Substitutions in a minibinder against a bacterial tautomerase family protein

Target sequence: MPFVTIDLLRGKSPAYLESVSDAVHEALVEGLGMFPDDRFQVIHQLAPGELVFSRTFRGGPRSDDFIVFTITDGLDRGDEAKKAFYLALTRNLAASPGVRPADVFVKMLVTPPINFSFADGEAATDTTAREARERAALASTPTPAT

Starting binder sequence: SEERERLRAIIRKLIFLVYELKDKLSPEELFRRFSGHLKEFLASNSDEKARALYTRILGEMEEAYYEGNLERLYIIMEFIVKALGRPYGVPLTR

Backbone model:
């Protein structure tokens, strides 16, 4: 359910960007209980005038490796889970591709699940209800032998 | 430590299955071998949080397999090897 927007300065390799994408997704799965196949991300590679940030306000010094993670989430995860997630994300990024913790900026936006439509014009709340009914129907049917 | 090196060895087997053997094995053989190594990882790992996490993910992988959803199965397998490789310092490709 979380949708991630990643904003960073242009000039990084595809391998670097893949590692950033993996780092945030792993932190979401581990820290916030996302499904491993629930990955929705946009990576914006921006010109210097398109990403403007303080080098020193409440942190730093920040470098040109500065990254903003905007995470739109259908659930309020609670304070302790968010704090653990911020730490996991910075640890993952430091390990690969080697982003310094001082360069990691995170904002989480919480919105009701009805504000998501994954596909087909279906509200995410209807998708969840349909999937719950399908799961309940399978539980009432004998499991095939394997 | 001995546990860490044992866990790294298991992770290398999982990586090999995903990146070297996936196209050479039937989905059934791949699933059996991958599941077996992941269960060995769980049994060998003293980290209770890691055990809980990967027990859940193993369940999702099993669901994908038994539903016949091979695309989802392979996505979950790749997630597992990337996620395990990072904290244990095991490279994904050579």
């Amino acid at each position: 359910m979380p949708f991630v927007t990643i904003d960073l300065l242009r000039g990084k390799s595809p391998a670097y960007l893949e590692s950033v994408s993996d780092a945030v997704h792993e932190a979401l799965v581990e820290g916030l209980g996302m499904f491993p196949d629930d990955r929705f991300q946009v990576i914006h590679q921006l010109a210097p005038g398109e990403l403007v940030f303080s080098r020193t306000f409440r942190g730093g010094p920040r470098s040109d490796d500065f990254i903003v993670f905007t995470i739109t989430d259908g659930l309020d995860r609670g304070d302790e889970a968010k704090k653990a997630f911020y730490l996991a994300l910075t640890r993952n990024l430091a390990a690969s591709p080697g982003v310094r913790p001082a360069d990691v900026f995170v904002k989480m936006l919480v919105t009701p699940p009805i504000n998501f439509s994954f596909a087909d014009g279906e509200a995410a709340t209807d998708t969840t209800a349909r999937e719950a009914r399908e799961r309940a129907a399978l539980a009432s049917t004998p499991t095939p032998a394997t | 430590s001995e546990e860490r090196e044992r866990l790294r060895a298991i992770i290398r087997k999982l990586i090999f299955l995903v990146y070297e053997l996936k196209d050479k094995l039937s989905p059934e053989e791949l699933f059996r071998r991958f599941s077996g190594h992941l269960k060995e990882f769980l049994a060998s790992n003293s980290d209770e949080k890691a055990r809980a996490l990967y027990t859940r993910i193993l369940g999702e992988m099993e669901e994908a397999y038994y539903e016949g959803n091979l695309e989802r199965l392979y996505i979950i397998m790749e997630f597992i090897v990337k996620a395990l490789g990072r904290p244990y310092g095991v490279p994904l490709t050579r």

All structures and binding changes described here were computed predictions, not measurements.

1. The binder substitution I75N appeared to impair predicted binding. Ile75, on helix 4, had rested against target Asp37, and with asparagine there the binder could not be placed reliably. Nonpolar bulk probably suited this spot better than a polar amide, despite the neighboring charge. The starting design remained the baseline.

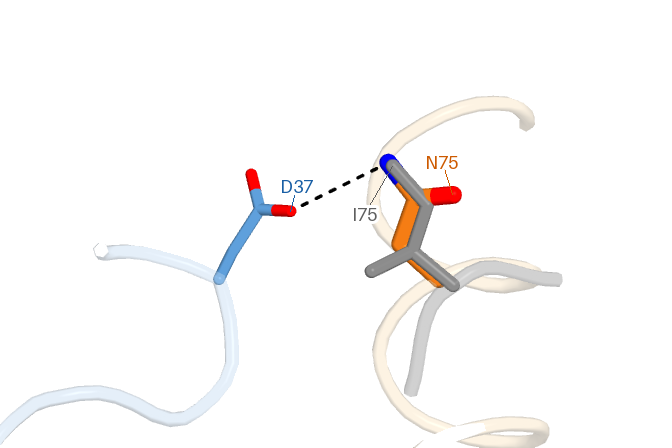
I75N beside target Asp37, with the old side chain gray, the new one orange and the target blue. Only one of the repeated predictions is pictured each time, with dashes for its possible hydrogen bonds; the description keeps to bonds found in a majority of the models.

2. When Y66K and K82L were modeled together, the complex was greatly destabilized, and the pair was dropped. Binder Tyr66, on helix 3, had no consistent target contact, but Lys82, on helix 4, had formed salt bridges with target Glu18 and Asp22. Leucine cannot pair with those acids, a plausible cause, although Y66K may also have contributed.

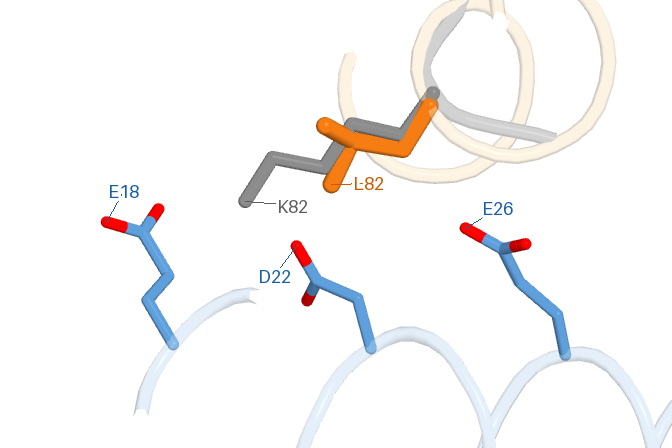
K82L overlaid on the baseline pose, with target Glu18, Asp22 and Glu26.

3. For L84R, the predicted verdict was much weaker binding, so leucine stayed. Binder Leu84, on helix 4, had no regular contact with the target, yet the variant had no dependable binding position. A charge here may have disrupted the binder's own packing.

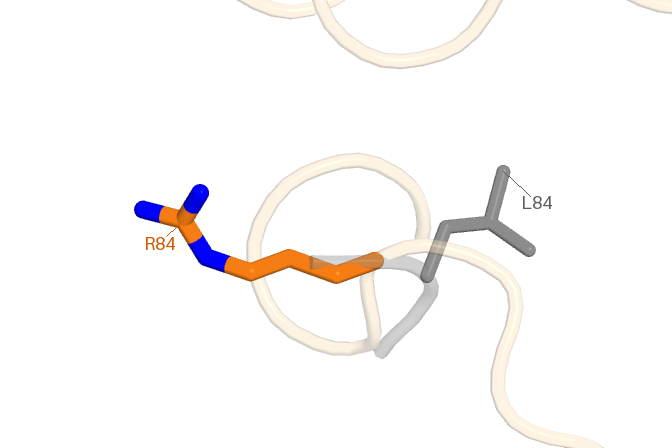
L84R overlaid on the baseline pose, with no target residue close enough to show.

4. The Y54F variant was predicted to be a far poorer binder and was discarded. Binder Tyr54, on helix 3, lost only its hydroxyl, but the placement of the whole binder became uncertain. The tyrosine had made no stable target contact, so the contacts did not explain this result.

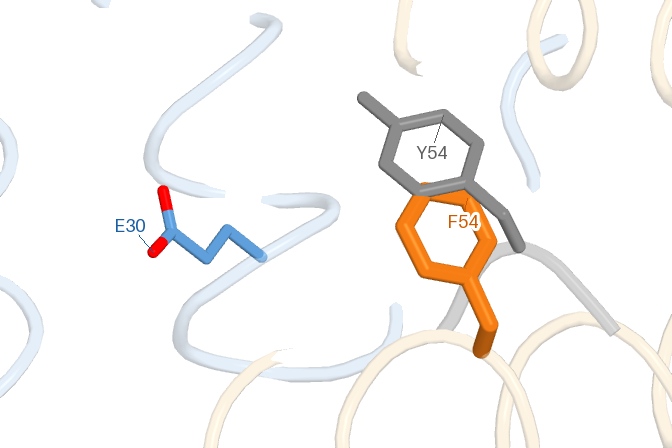
Y54F near target Glu30.

5. With L53R and F79S, predicted binding deteriorated sharply, and neither was kept. Binder Leu53, on helix 3, had lain against target Glu30, while Phe79, on helix 4, had covered target His25, Glu26, Val29 and Pro36. No convincing arrangement remained. Serine is too small to replace that ring, a likely cost, but the two effects were not separated.

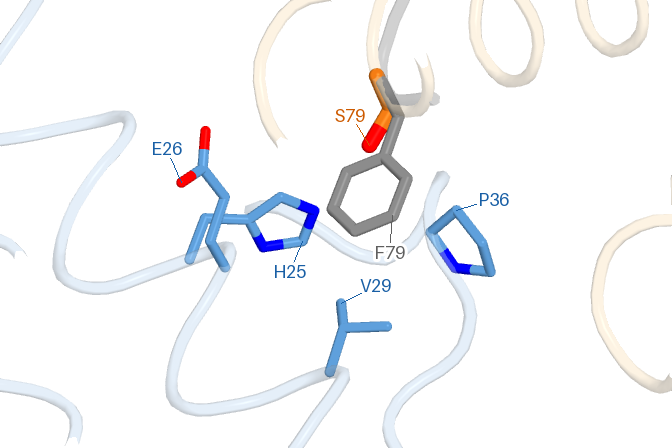
F79S overlaid on the baseline pose, with target His25, Glu26, Val29 and Pro36.

6. Carrying K82E and A83V, the binder fell far below the baseline in predicted binding, and both were rejected. Binder position 82 went from complementing target Glu18 and Asp22 to sharing their charge, and Ala83, which had touched target Glu26, became bulkier. Repulsion, crowding or both could explain why the binder found no clear position.

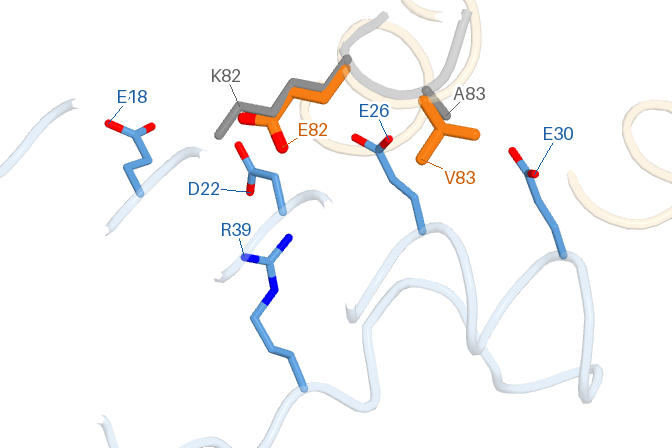
K82E and A83V overlaid on the baseline pose, with target Glu18, Asp22, Glu26, Glu30 and Arg39.

7. E60L appeared to improve predicted binding. Binder Glu60, on helix 3, had touched target Phe35 while holding a negative charge near target Asp37. Leucine kept the Phe35 contact and also reached Pro36. The gain probably came from relieving repulsion and matching a nonpolar side chain to a nonpolar patch of loop. This variant became the baseline.

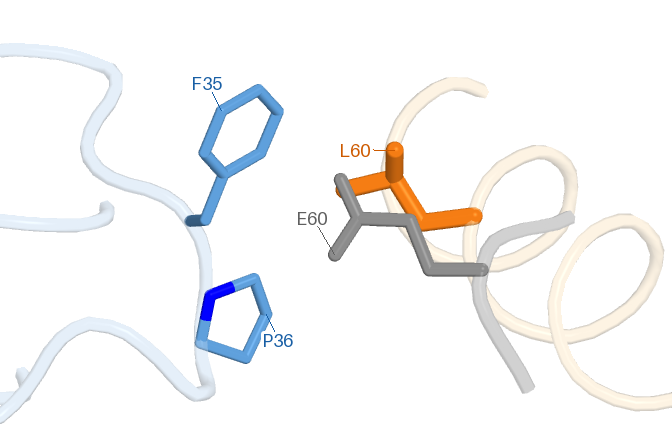
E60L with target Phe35 and Pro36.

8. When L84R was modeled on this new baseline, the complex was again strongly destabilized and had no reliable geometry. Binder Leu84 still lay outside the interface, so the improvement at position 60 evidently could not offset a presumed structural cost. Leucine was retained.

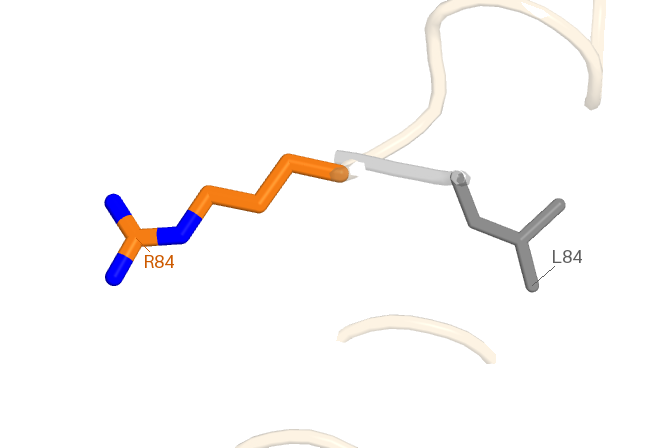
L84R overlaid on the baseline pose, with no target residue in drawing range.

9. For E63V with A83M, the predicted verdict was much worse binding, and the baseline stood. Binder Glu63, on helix 3, had formed a salt bridge with target Arg135, which valine lost. Met83 still touched target Glu26, and binder Ile76 gained contact with Pro36. However, binder Ile57 left Pro36, and binder Arg86 lost its contact with Ala23 and its hydrogen bond to the Asn92 backbone. The longer methionine may have shifted helix 4, though the missing salt bridge could also have been responsible.

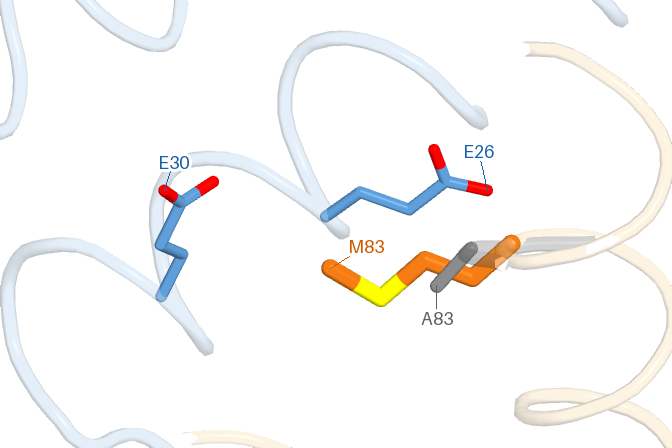
A83M with target Glu26 and Glu30.

10. The variant with L14M and T55S was predicted to be a roughly equivalent binder and was not adopted. Neither binder position 14, on helix 1, nor position 55, on helix 3, engaged the target consistently before or after. Both substitutions were conservative, which probably explained the tolerance.

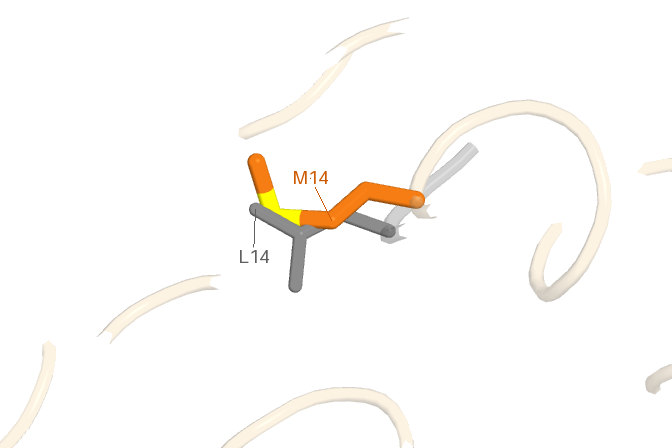
L14M, with no target residue near enough to show.

11. With F16E and L84R, predicted binding deteriorated severely, and both were discarded. Binder Phe16, on helix 1, had no lasting target contact, and neither had Leu84. The variant put charges at both nonpolar positions and could not be placed with confidence. L84R alone had done similar damage, so little could be learned about F16E.

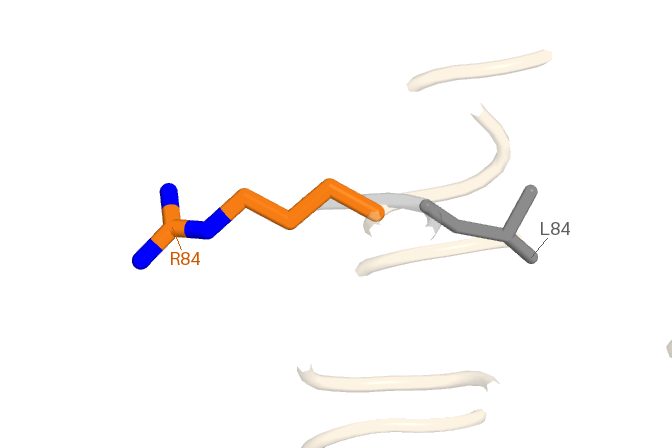
L84R from this pair overlaid on the baseline pose, with no target residue close enough to draw.

12. Carrying Y54F and L84R, the binder was predicted to bind far less well than the baseline, which stayed in place. Neither original residue had held a steady target contact, yet the binding position again became uncertain. Each substitution had been harmful alone, and combining them brought no rescue.

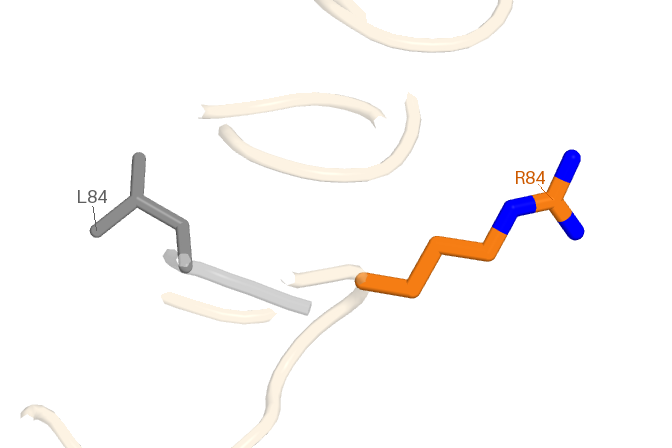
L84R in the Y54F variant overlaid on the baseline pose, with no target residue in range.

13. L53V with M77V appeared to strengthen predicted binding, and the pair entered the baseline. Binder Val53 touched target Glu30 as leucine had, while position 77, on helix 4, remained outside the interface. Binder Tyr54 now lay against Glu30 and hydrogen bonded to it, and binder Ile76 reached target Pro36. The smaller side chains may have let the helices settle differently, although neither could be credited alone. The new bond also suggested, in hindsight, a role for the hydroxyl that Y54F had removed.

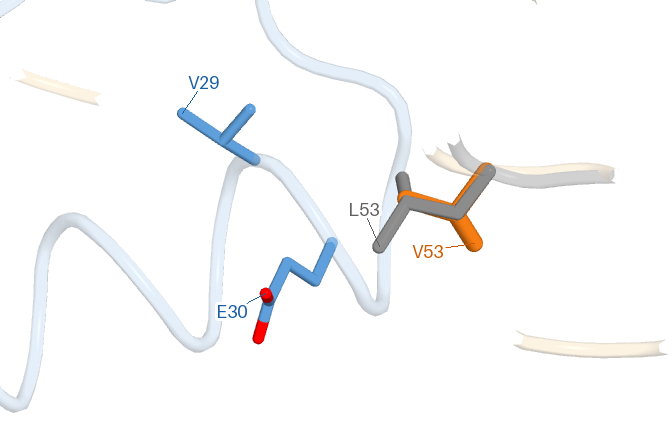
L53V with target Val29 and Glu30.

14. When F31Y and G85A were modeled, the complex was stabilized, and both were carried forward. Neither binder position 31, on helix 2, nor position 85, on helix 4, had a regular target contact before or after. Binder Lys82 lost its close packing against target Asp22 but kept its salt bridges, so the contacts did not account for the gain. Alanine favors helices more than glycine does and may have steadied helix 4, though F31Y could also have helped.

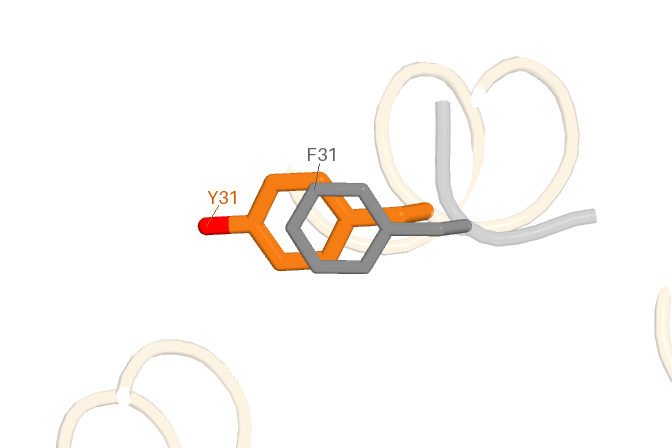
F31Y, with no target residue close enough to appear.

15. For F79L with A83I, the predicted verdict was a large loss of binding, and the pair was set aside. Binder Phe79 had spanned target His25, Glu26, Val29 and Pro36, with Ala83 against Glu26, and the variant had no trustworthy fit. Both positions stayed nonpolar, which pointed to shape: leucine may have covered too little, or isoleucine demanded too much room.

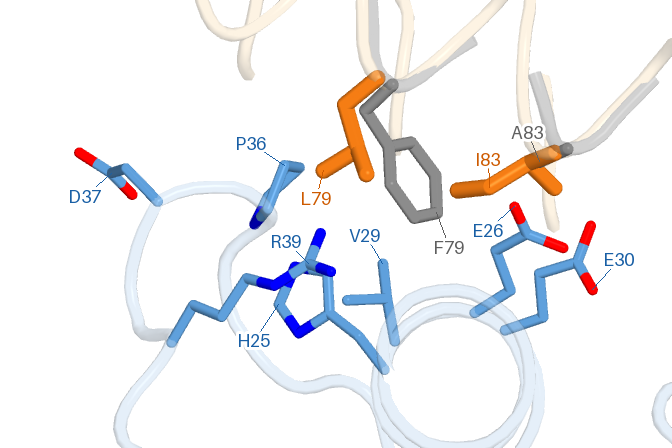
F79L and A83I overlaid on the baseline pose, with target His25, Glu26, Val29, Glu30, Pro36, Asp37 and Arg39.

16. The R56V variant was predicted to be a much weaker binder and was not kept. Binder Arg56, on helix 3, had hydrogen bonded to the backbone of target Val29 and Gly33 while lying against Gly33. Valine has neither the reach nor the side-chain donors for this, which probably explained why no well-defined complex remained.

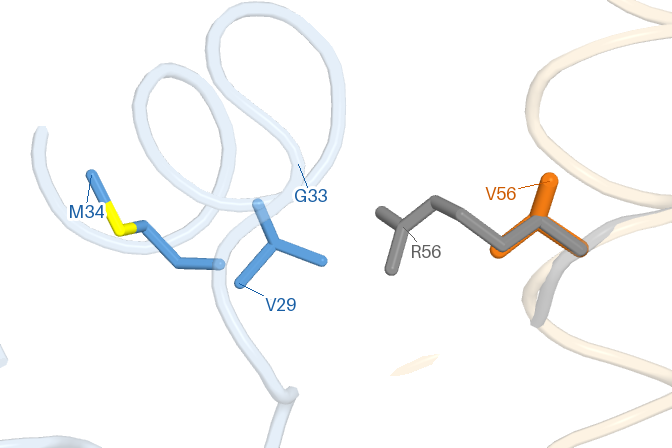
R56V overlaid on the baseline pose, with target Val29, Gly33 and Met34.

The best design came from trial 14 and carried F31Y, L53V, E60L, M77V and G85A. Its interface was modeled with confidence, and its predicted binding was far better than that of the starting design.

Final binder sequence: SEERERLRAIIRKLIFLVYELKDKLSPEELYRRFSGHLKEFLASNSDEKARAVYTRILGLMEEAYYEGNLERLYIIVEFIVKALARPYGVPLTR

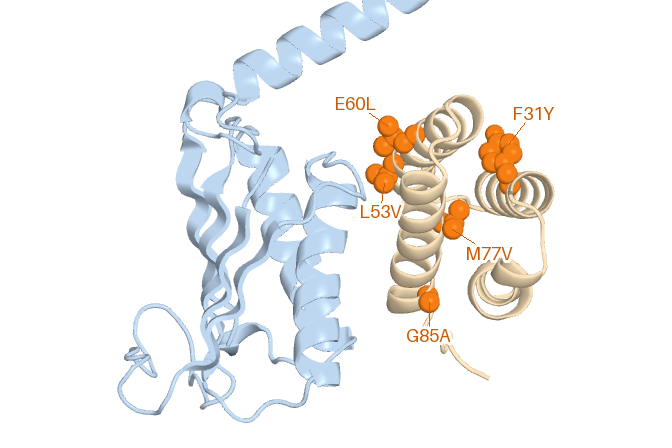
The final complex, with the target pale blue, the binder pale orange and the side chains that differ from the start as orange spheres.

Overall, the predictions favored nonpolar side chains from binder helices 3 and 4 over the center of the site: aromatic Phe79 across target His25, Glu26, Val29 and Pro36, Leu60 on Phe35 and Pro36, Ile76 on Pro36, and Ile75 against Asp37. Binder Val53 and Tyr54 met target Glu30, the tyrosine through a hydrogen bond, and Arg56 bonded to the target backbone. Positive side chains matched the target's acids: Lys82 with Glu18 and Asp22, Arg72 with Asp37, and Arg86 with Glu26, although the last two were never varied.

The predictions argued against an acid at binder position 60, asparagine at 75, phenylalanine at 54, valine at 56 and arginine at 84. Replacing Phe79 or Lys82, or enlarging Ala83, was also disfavored, though each was tested only alongside a second substitution.